Nanobody variants against Cytophaga MoaD

The target was the molybdopterin synthase subunit MoaD from Cytophaga.

Target sequence: MKVHVFAALKDVMPAALELNATDIRTIRELKETLLLTYPDAVTLLNACRFSSEKEILPLEKEITDYENIFVIPPSSGG

Starting nanobody (VHH), numbered sequentially along the chain: QVQLVESGGGLVQAGGSLRLSCAASGRTFSRYNMAWFRQAPGKEREFVAAVKNDGSTYYADSVKGRFTISRDNAKNTVFLQMNSLKPEDTAVYYCAATLSLSRGPTRPVTLYWGQGTQVTVSS

Folding the sequences together gives this model.
Amino acid sequence: MKVHVFAALKDVMPAALELNATDIRTIRELKETLLLTYPDAVTLLNACRFSSEKEILPLEKEITDYENIFVIPPSSGG
Amino acid sequence: QVQLVESGGGLVQAGGSLRLSCAASGRTFSRYNMAWFRQAPGKEREFVAAVKNDGSTYYADSVKGRFTISRDNAKNTVFLQMNSLKPEDTAVYYCAATLSLSRGPTRPVTLYWGQGTQVTVSS
Repeated sequence: MKVHVFAALKDVMPAALELNATDIRTIRELKETLLLTYPDAVTLLNACRFSSEKEILPLEKEITDYENIFVIPPSSGG
Repeated sequence: QVQLVESGGGLVQAGGSLRLSCAASGRTFSRYNMAWFRQAPGKEREFVAAVKNDGSTYYADSVKGRFTISRDNAKNTVFLQMNSLKPEDTAVYYCAATLSLSRGPTRPVTLYWGQGTQVTVSS
């Protein structure tokens, strides 16, 4: 699974990450992995949304079949 | 591999303090980022605090100023000092660990989790 980050996240973590999906089953587990791996990004990551190419993904979404996940920091006003 | 065992949980009145400990087993503890997460009943598990392998610390906004994370690499132990506790802090607290990564994270990433320790804050 490839994880793509944007905007201010690129200042505190790599713009693209290849992660082993066997231990990451949900968006929640992906977020926890990023928080522990890149704790400098904690404030930004807690405000981010996670997306496929088509839609925003909730934390409970299972992602074992996804090839790409996009991490989208908040815009002004939410 | 790393095994994590939390201790120090319990029942405490609001405004009180607790100190959680997380004993880590395994080689090269000093290379790991360590964190505390918590999960209240019916809620999502949430980030609480982290300490990187270099000693830098990071906190969720809800605990800043009240909680302090620290590590003792000689004893392979991470601590969470929790002061000014509120009923909202009631949760199972989990210790977590992963290798600290630099750029180029194509390696497998494994999170290690402890079993959790219960913290209950009564009003």

Nothing here was measured, and both the structures and the effects of the mutations came from computational prediction.

The first variant carried L101T in the binder's CDR3, where Leu101 had rested against Thr37 at the end of a target helix. The mutation was predicted to be neutral, so the starting design remained the incumbent, the best design so far. Thr101 only grazed target Tyr38, while binder Thr98 picked up a contact with target Thr37. That exchange may have made up for the shorter side chain.

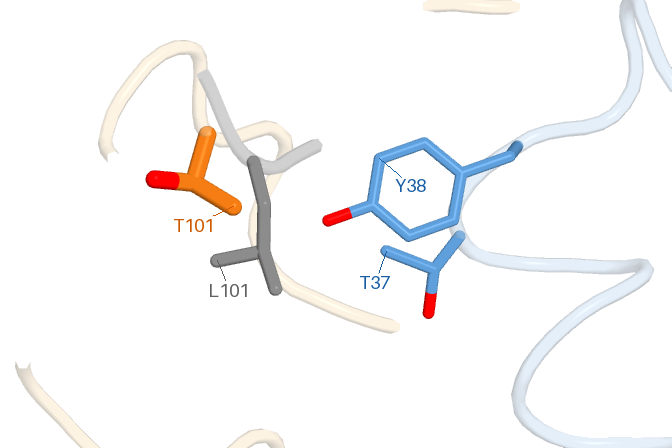
L101T beside target Thr37 and Tyr38, with the old side chain in gray, the new one in orange and target residues in blue. Each close-up shows one of several predicted models, with close polar atoms joined by dashes; only those that persist from model to model count as bonds in the text.

V109G removed a CDR3 side chain that had lain against Thr33 on the same target helix. This was computed to be favorable, and the variant became the incumbent. Gly109 itself hardly reached the target, but its neighbors gained contacts. Binder Pro105 made a backbone hydrogen bond to target Tyr38, and binder Thr106 met target Pro14 and formed a backbone-to-backbone hydrogen bond with target Glu18. Glycine allows backbone angles that valine resists, which probably let the loop settle along the target's strand.

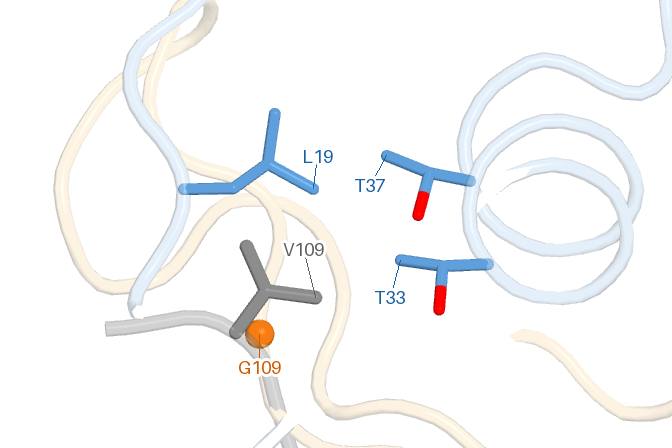
V109G with target Leu19, Thr33 and Thr37.

In CDR3, Arg107 formed a salt bridge with Glu18 on that target strand. Exchanging it for lysine, R107K, was predicted to make no real difference, and the incumbent stood. Lys107 kept the salt bridge and also lay against the glutamate, suggesting that either positive side chain could serve.

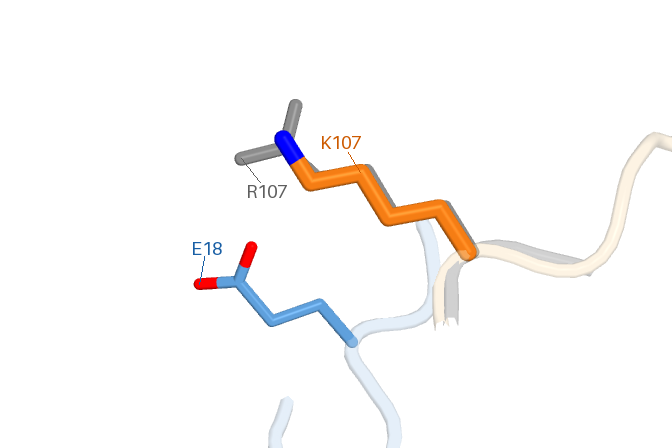
R107K next to target Glu18.

Y58K altered CDR2, where Tyr58 covered Pro39 and Asp40 of a target loop and hydrogen-bonded to the aspartate. It was expected neither to help nor to hurt, and was not kept. Lys58 still lay across both residues, with a salt bridge replacing the hydrogen bond. Its long aliphatic stem apparently stood in for the ring, while the charge brought no net gain, perhaps because exposed ion pairs compete with water.

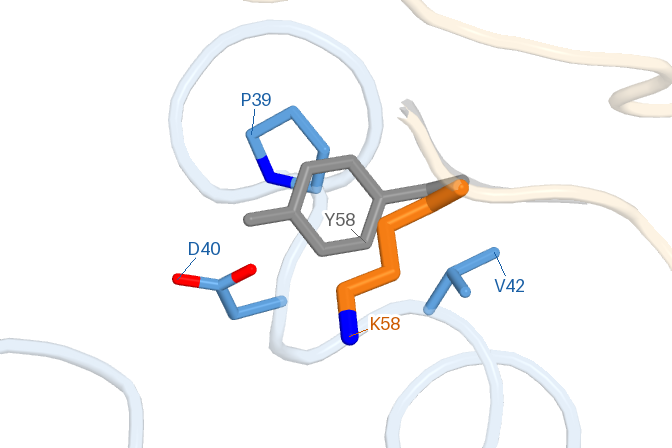
Y58K with target Pro39, Asp40 and Val42.

L101M returned to binder Leu101, which in the incumbent only skimmed target Thr37 and Tyr38. The computed effect was neutral, leaving the incumbent in place. Met101 stayed in marginal contact with target Thr37, and elsewhere framework Glu44 lost its contact and salt bridge with target Arg28. Together with the threonine result, this suggested that little depended on position 101, and the Glu44 salt bridge also looked dispensable.

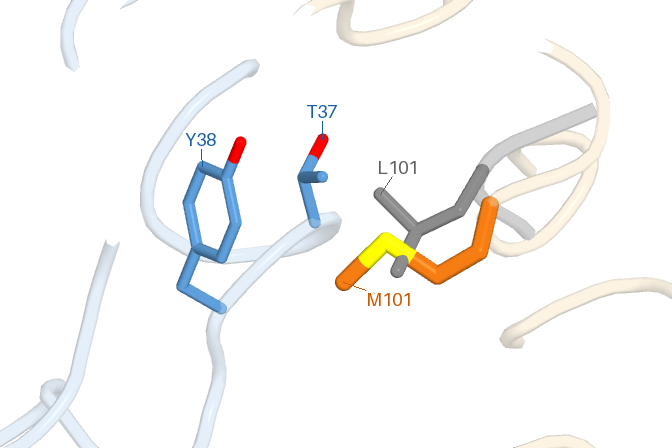
L101M near target Thr37 and Tyr38.

P108K replaced a CDR3 proline that nestled against target Leu19, Thr37 and Tyr38. The prediction was that this would be deleterious, and it was dropped. Lys108 left that patch and made a backbone hydrogen bond to target Asp23. Binder Leu101 gained contact with target Tyr38, but the hydrogen bonds from binder Pro105 and Tyr58 were lost, as was binder Glu44's contact with target Arg28. A charged side chain probably suited the largely nonpolar patch poorly and displaced the loop.

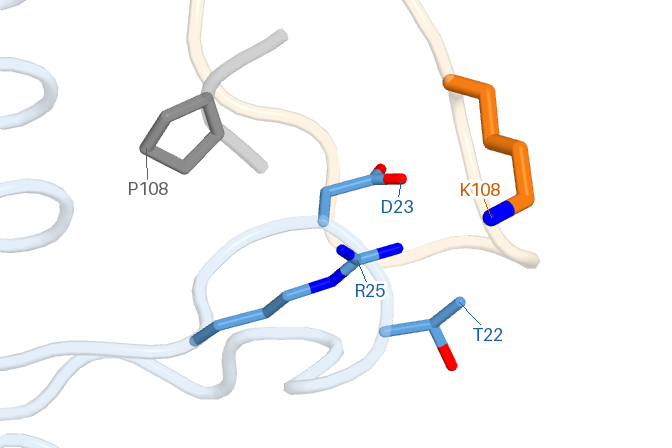
P108K with target Thr22, Asp23 and Arg25, the old binder laid onto the new pose.

One variant combined Y58M in CDR2 with A97G in CDR3. Binder Tyr58 had contacted target Pro39 and Asp40, hydrogen-bonding to the latter, while binder Ala97 had only brushed target Leu36. Together the mutations were predicted to be neutral, and neither was carried forward. Met58 lay against target Pro39 and Val42, Gly97 remained at the fringe of target Leu36, and binder Ala35 lost its contact with that leucine. Nonpolar contact may have been enough at position 58, although the two mutations could have offset each other.

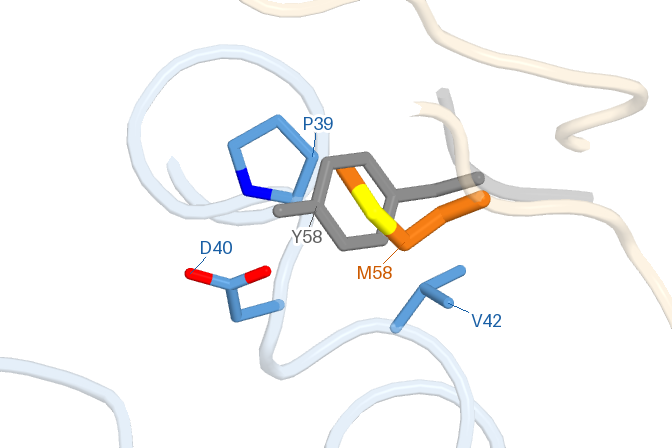
Y58M with target Pro39, Asp40 and Val42.

Y58D put an aspartate in place of the same tyrosine, over target Pro39 and Asp40. It was expected to hurt badly and was discarded. The binder could no longer be placed reliably on the target, so no new contacts could be read. Aspartate is short and negative, and it would likely have covered the proline poorly while being repelled by target Asp40.

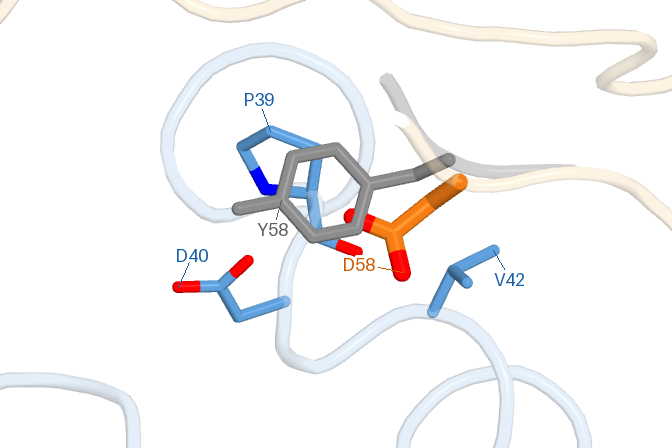
Y58D with target Pro39, Asp40 and Val42.

Y59M in CDR2 was paired with T110Y in CDR3. Both old residues were peripheral in the incumbent, with Tyr59 just reaching target Val42 and Thr110 just reaching target Asp23. This pair was computed to be strongly unfavorable, and the incumbent was retained. The modelled complex was too uncertain to yield contacts. A bulky tyrosine beside Gly109 might have disturbed the loop, but the variant could not show which mutation was responsible.

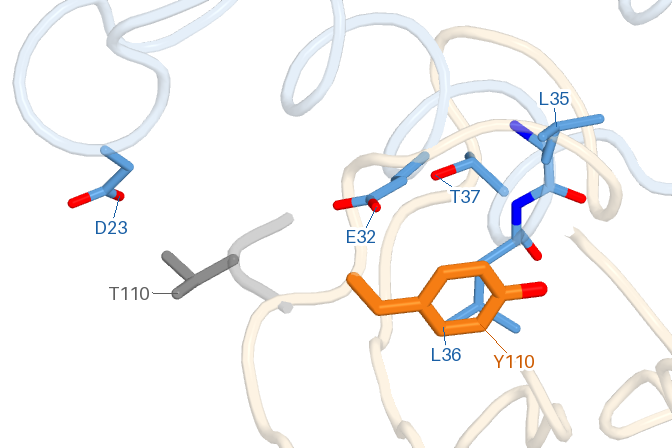
T110Y with target Asp23, Glu32, Leu35, Leu36 and Thr37, the variant laid onto the earlier design's pose.

P105S changed the CDR3 proline that made a backbone hydrogen bond to target Tyr38. It was predicted to be beneficial, and it joined V109G in a new incumbent. Ser105 lost that bond and sat only loosely near target Pro14 and Tyr38. Binder Leu101 now pressed against target Thr37 and binder Arg107 against target Glu18, while binder Tyr58 lost its hydrogen bond and binder Pro108 its contact with target Tyr38. These mixed changes did not clearly explain the gain, though removing the proline's constraint may have relaxed the loop.

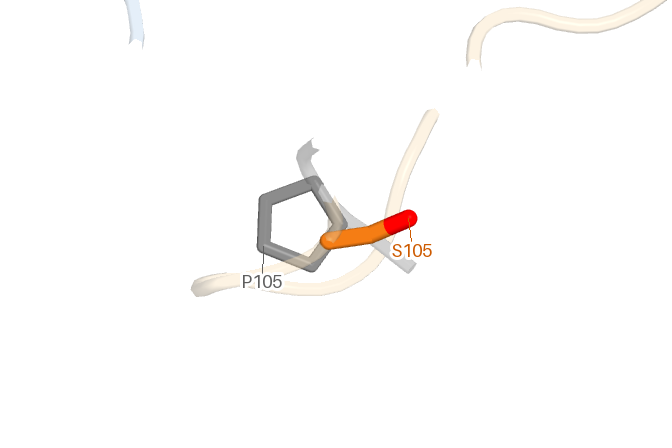
P105S, with no target residue close enough to be drawn.

Leu111 in CDR3 lay against Glu32, Thr33 and Leu36 on the face of the target helix. L111F was predicted to be severely deleterious and was not kept. Phe111 still met target Thr33 and Leu36 but not Glu32. Binder Ala35 lost contact with target Leu36, and binder Thr110 lost a hydrogen bond it had been making to target Asp23. The rigid ring was probably too large for the space beside the helix.

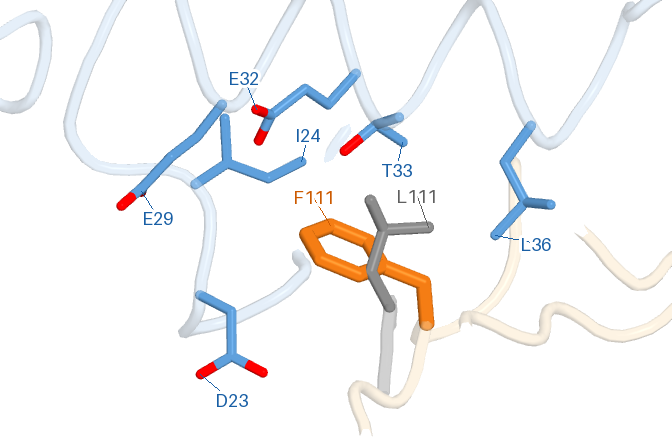
L111F with target Asp23, Ile24, Glu29, Glu32, Thr33 and Leu36.

Y58R was made at a point when binder Tyr58 rested on target Pro39 and Asp40 without a hydrogen bond. The computed effect was unfavorable, so tyrosine stayed. Arg58 kept both contacts and formed a salt bridge with target Asp40, as did binder Lys52. The contacts did not account for the decline, especially since lysine had been tolerated in the previous incumbent. Extra salt bridges were evidently no guarantee of a better prediction.

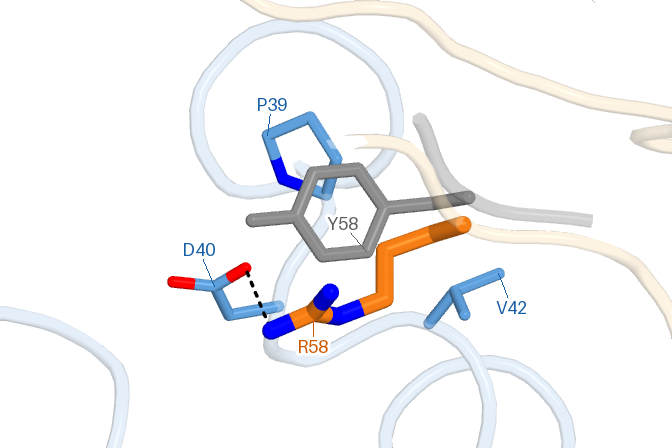
Y58R with target Pro39, Asp40 and Val42.

P108L and L111D were introduced together in CDR3. Pro108 had touched target Leu17, Leu19 and Thr37, and Leu111 had touched target Glu32, Thr33 and Leu36. The combination was expected to help, and it became the incumbent. Leu108 kept the proline's partners, extended to target Thr33 and Leu34, and formed a backbone-to-backbone hydrogen bond with target Glu18. Asp111 lay against target Thr33 and Leu36 and hydrogen-bonded to the threonine. Binder Phe37 and Ala96 gained contact with target Leu36, and binder Phe47 with target Pro39.

Leucine plausibly filled the nonpolar groove between strand and helix, and unlike proline it has a backbone NH to offer. Neither mutation was tested alone, however, so the credit belonged to the pair. Binder Arg107 stopped lying against target Glu18, and the Ala35 contact and Thr110 hydrogen bond disappeared just as they had with L111F. Those shared losses were therefore unlikely to explain the phenylalanine result.

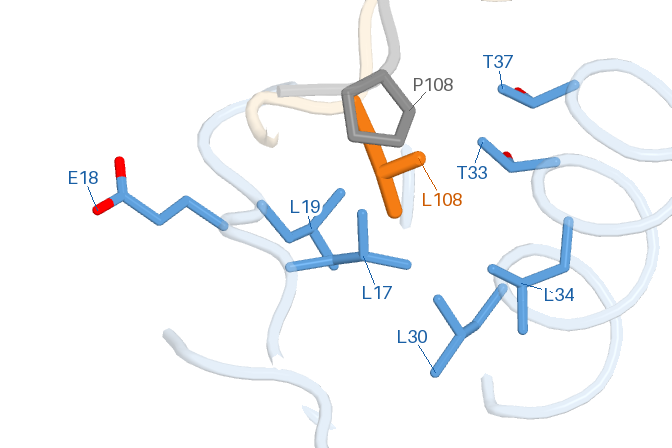
P108L with target Leu17, Glu18, Leu19, Leu30, Thr33, Leu34 and Thr37.

A35G trimmed a CDR1 alanine that by now scarcely reached target Leu36. The prediction was neutral, and alanine was retained. Gly35 was similarly marginal, so the methyl group had probably contributed little to a site already enclosed by other binder residues.

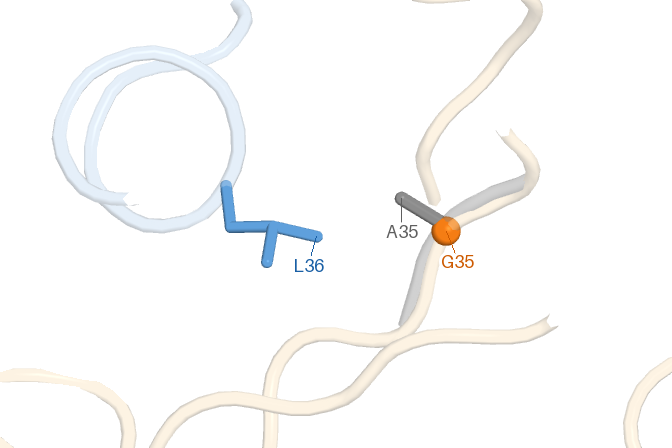
A35G beside target Leu36.

Asn33 in CDR1 hydrogen-bonded to the backbone of target Leu36 and Thr37. Shortening it with N33S was expected to hurt, and the incumbent was unchanged. Ser33 made neither bond and only grazed target Leu36, which also lost its contact with binder Phe37. Backbone carbonyls at the end of a helix lack partners within it, and the asparagine amide probably supplied a donor at a distance serine could not span.

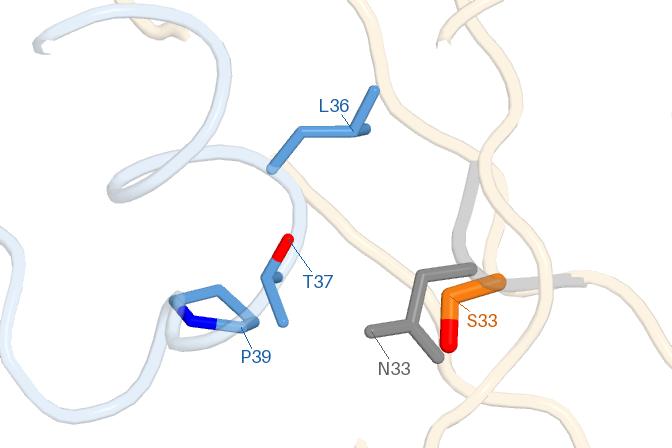
N33S with target Leu36, Thr37 and Pro39.

Y59S removed the ring of a CDR2 tyrosine that made only glancing contact with target Val42. No appreciable effect was predicted, and the mutation was not adopted. Ser59 was just as peripheral. This tolerance hinted that T110Y had caused the earlier decline when paired with Y59M, although methionine itself was never tested alone.

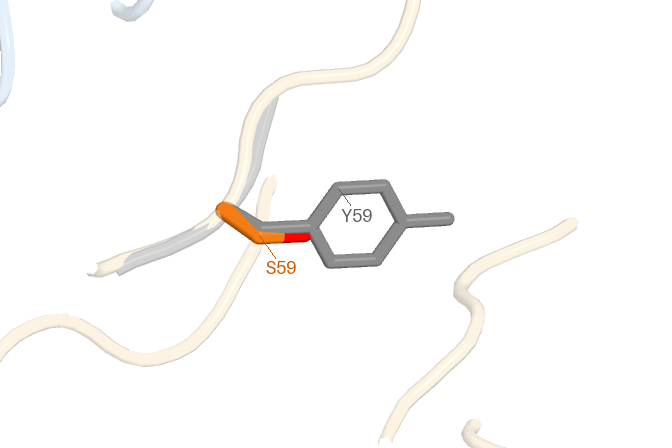
Y59S, with no target residue near enough to be shown.

The best design overall carried P105S, P108L, V109G and L111D, all in CDR3. It was computed to be far more favorable than the start, and its interface was modelled with confidence.

Final sequence: QVQLVESGGGLVQAGGSLRLSCAASGRTFSRYNMAWFRQAPGKEREFVAAVKNDGSTYYADSVKGRFTISRDNAKNTVFLQMNSLKPEDTAVYYCAATLSLSRGSTRLGTDYWGQGTQVTVSS

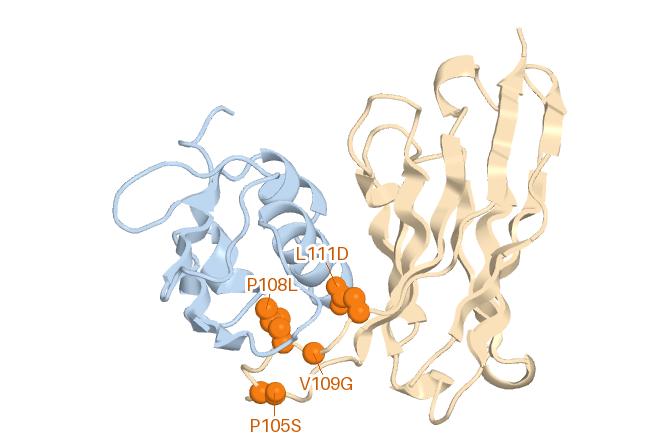
The whole final complex, with the target in pale blue, the binder in pale orange and side chains that differ from the start as orange spheres.

The predictions favored a binder that gripped the target helix from Glu32 to Thr37 and reached the strand beside it. Binder Phe37, Phe47, Ala96 and Thr98 provided largely nonpolar cover for target Leu35 and Leu36, while binder Arg45 and Trp113 met target Glu32. Asparagine at binder position 33 was preferred for bonding to the end of the helix. In CDR3, the favored arrangement was serine at 105, glycine at 109, and leucine at 108 combined with a small hydrogen-bonding aspartate at 111, with the backbones of Thr106 and Leu108 pairing with target Glu18. Over target Pro39, binder position 58 suited tyrosine and tolerated lysine and probably methionine, while binder positions 35, 59, 101 and 107 accepted the single mutations tried. The predictions argued against aspartate or arginine at 58, serine at 33, lysine at 108, phenylalanine at 111 and, less certainly, tyrosine at 110.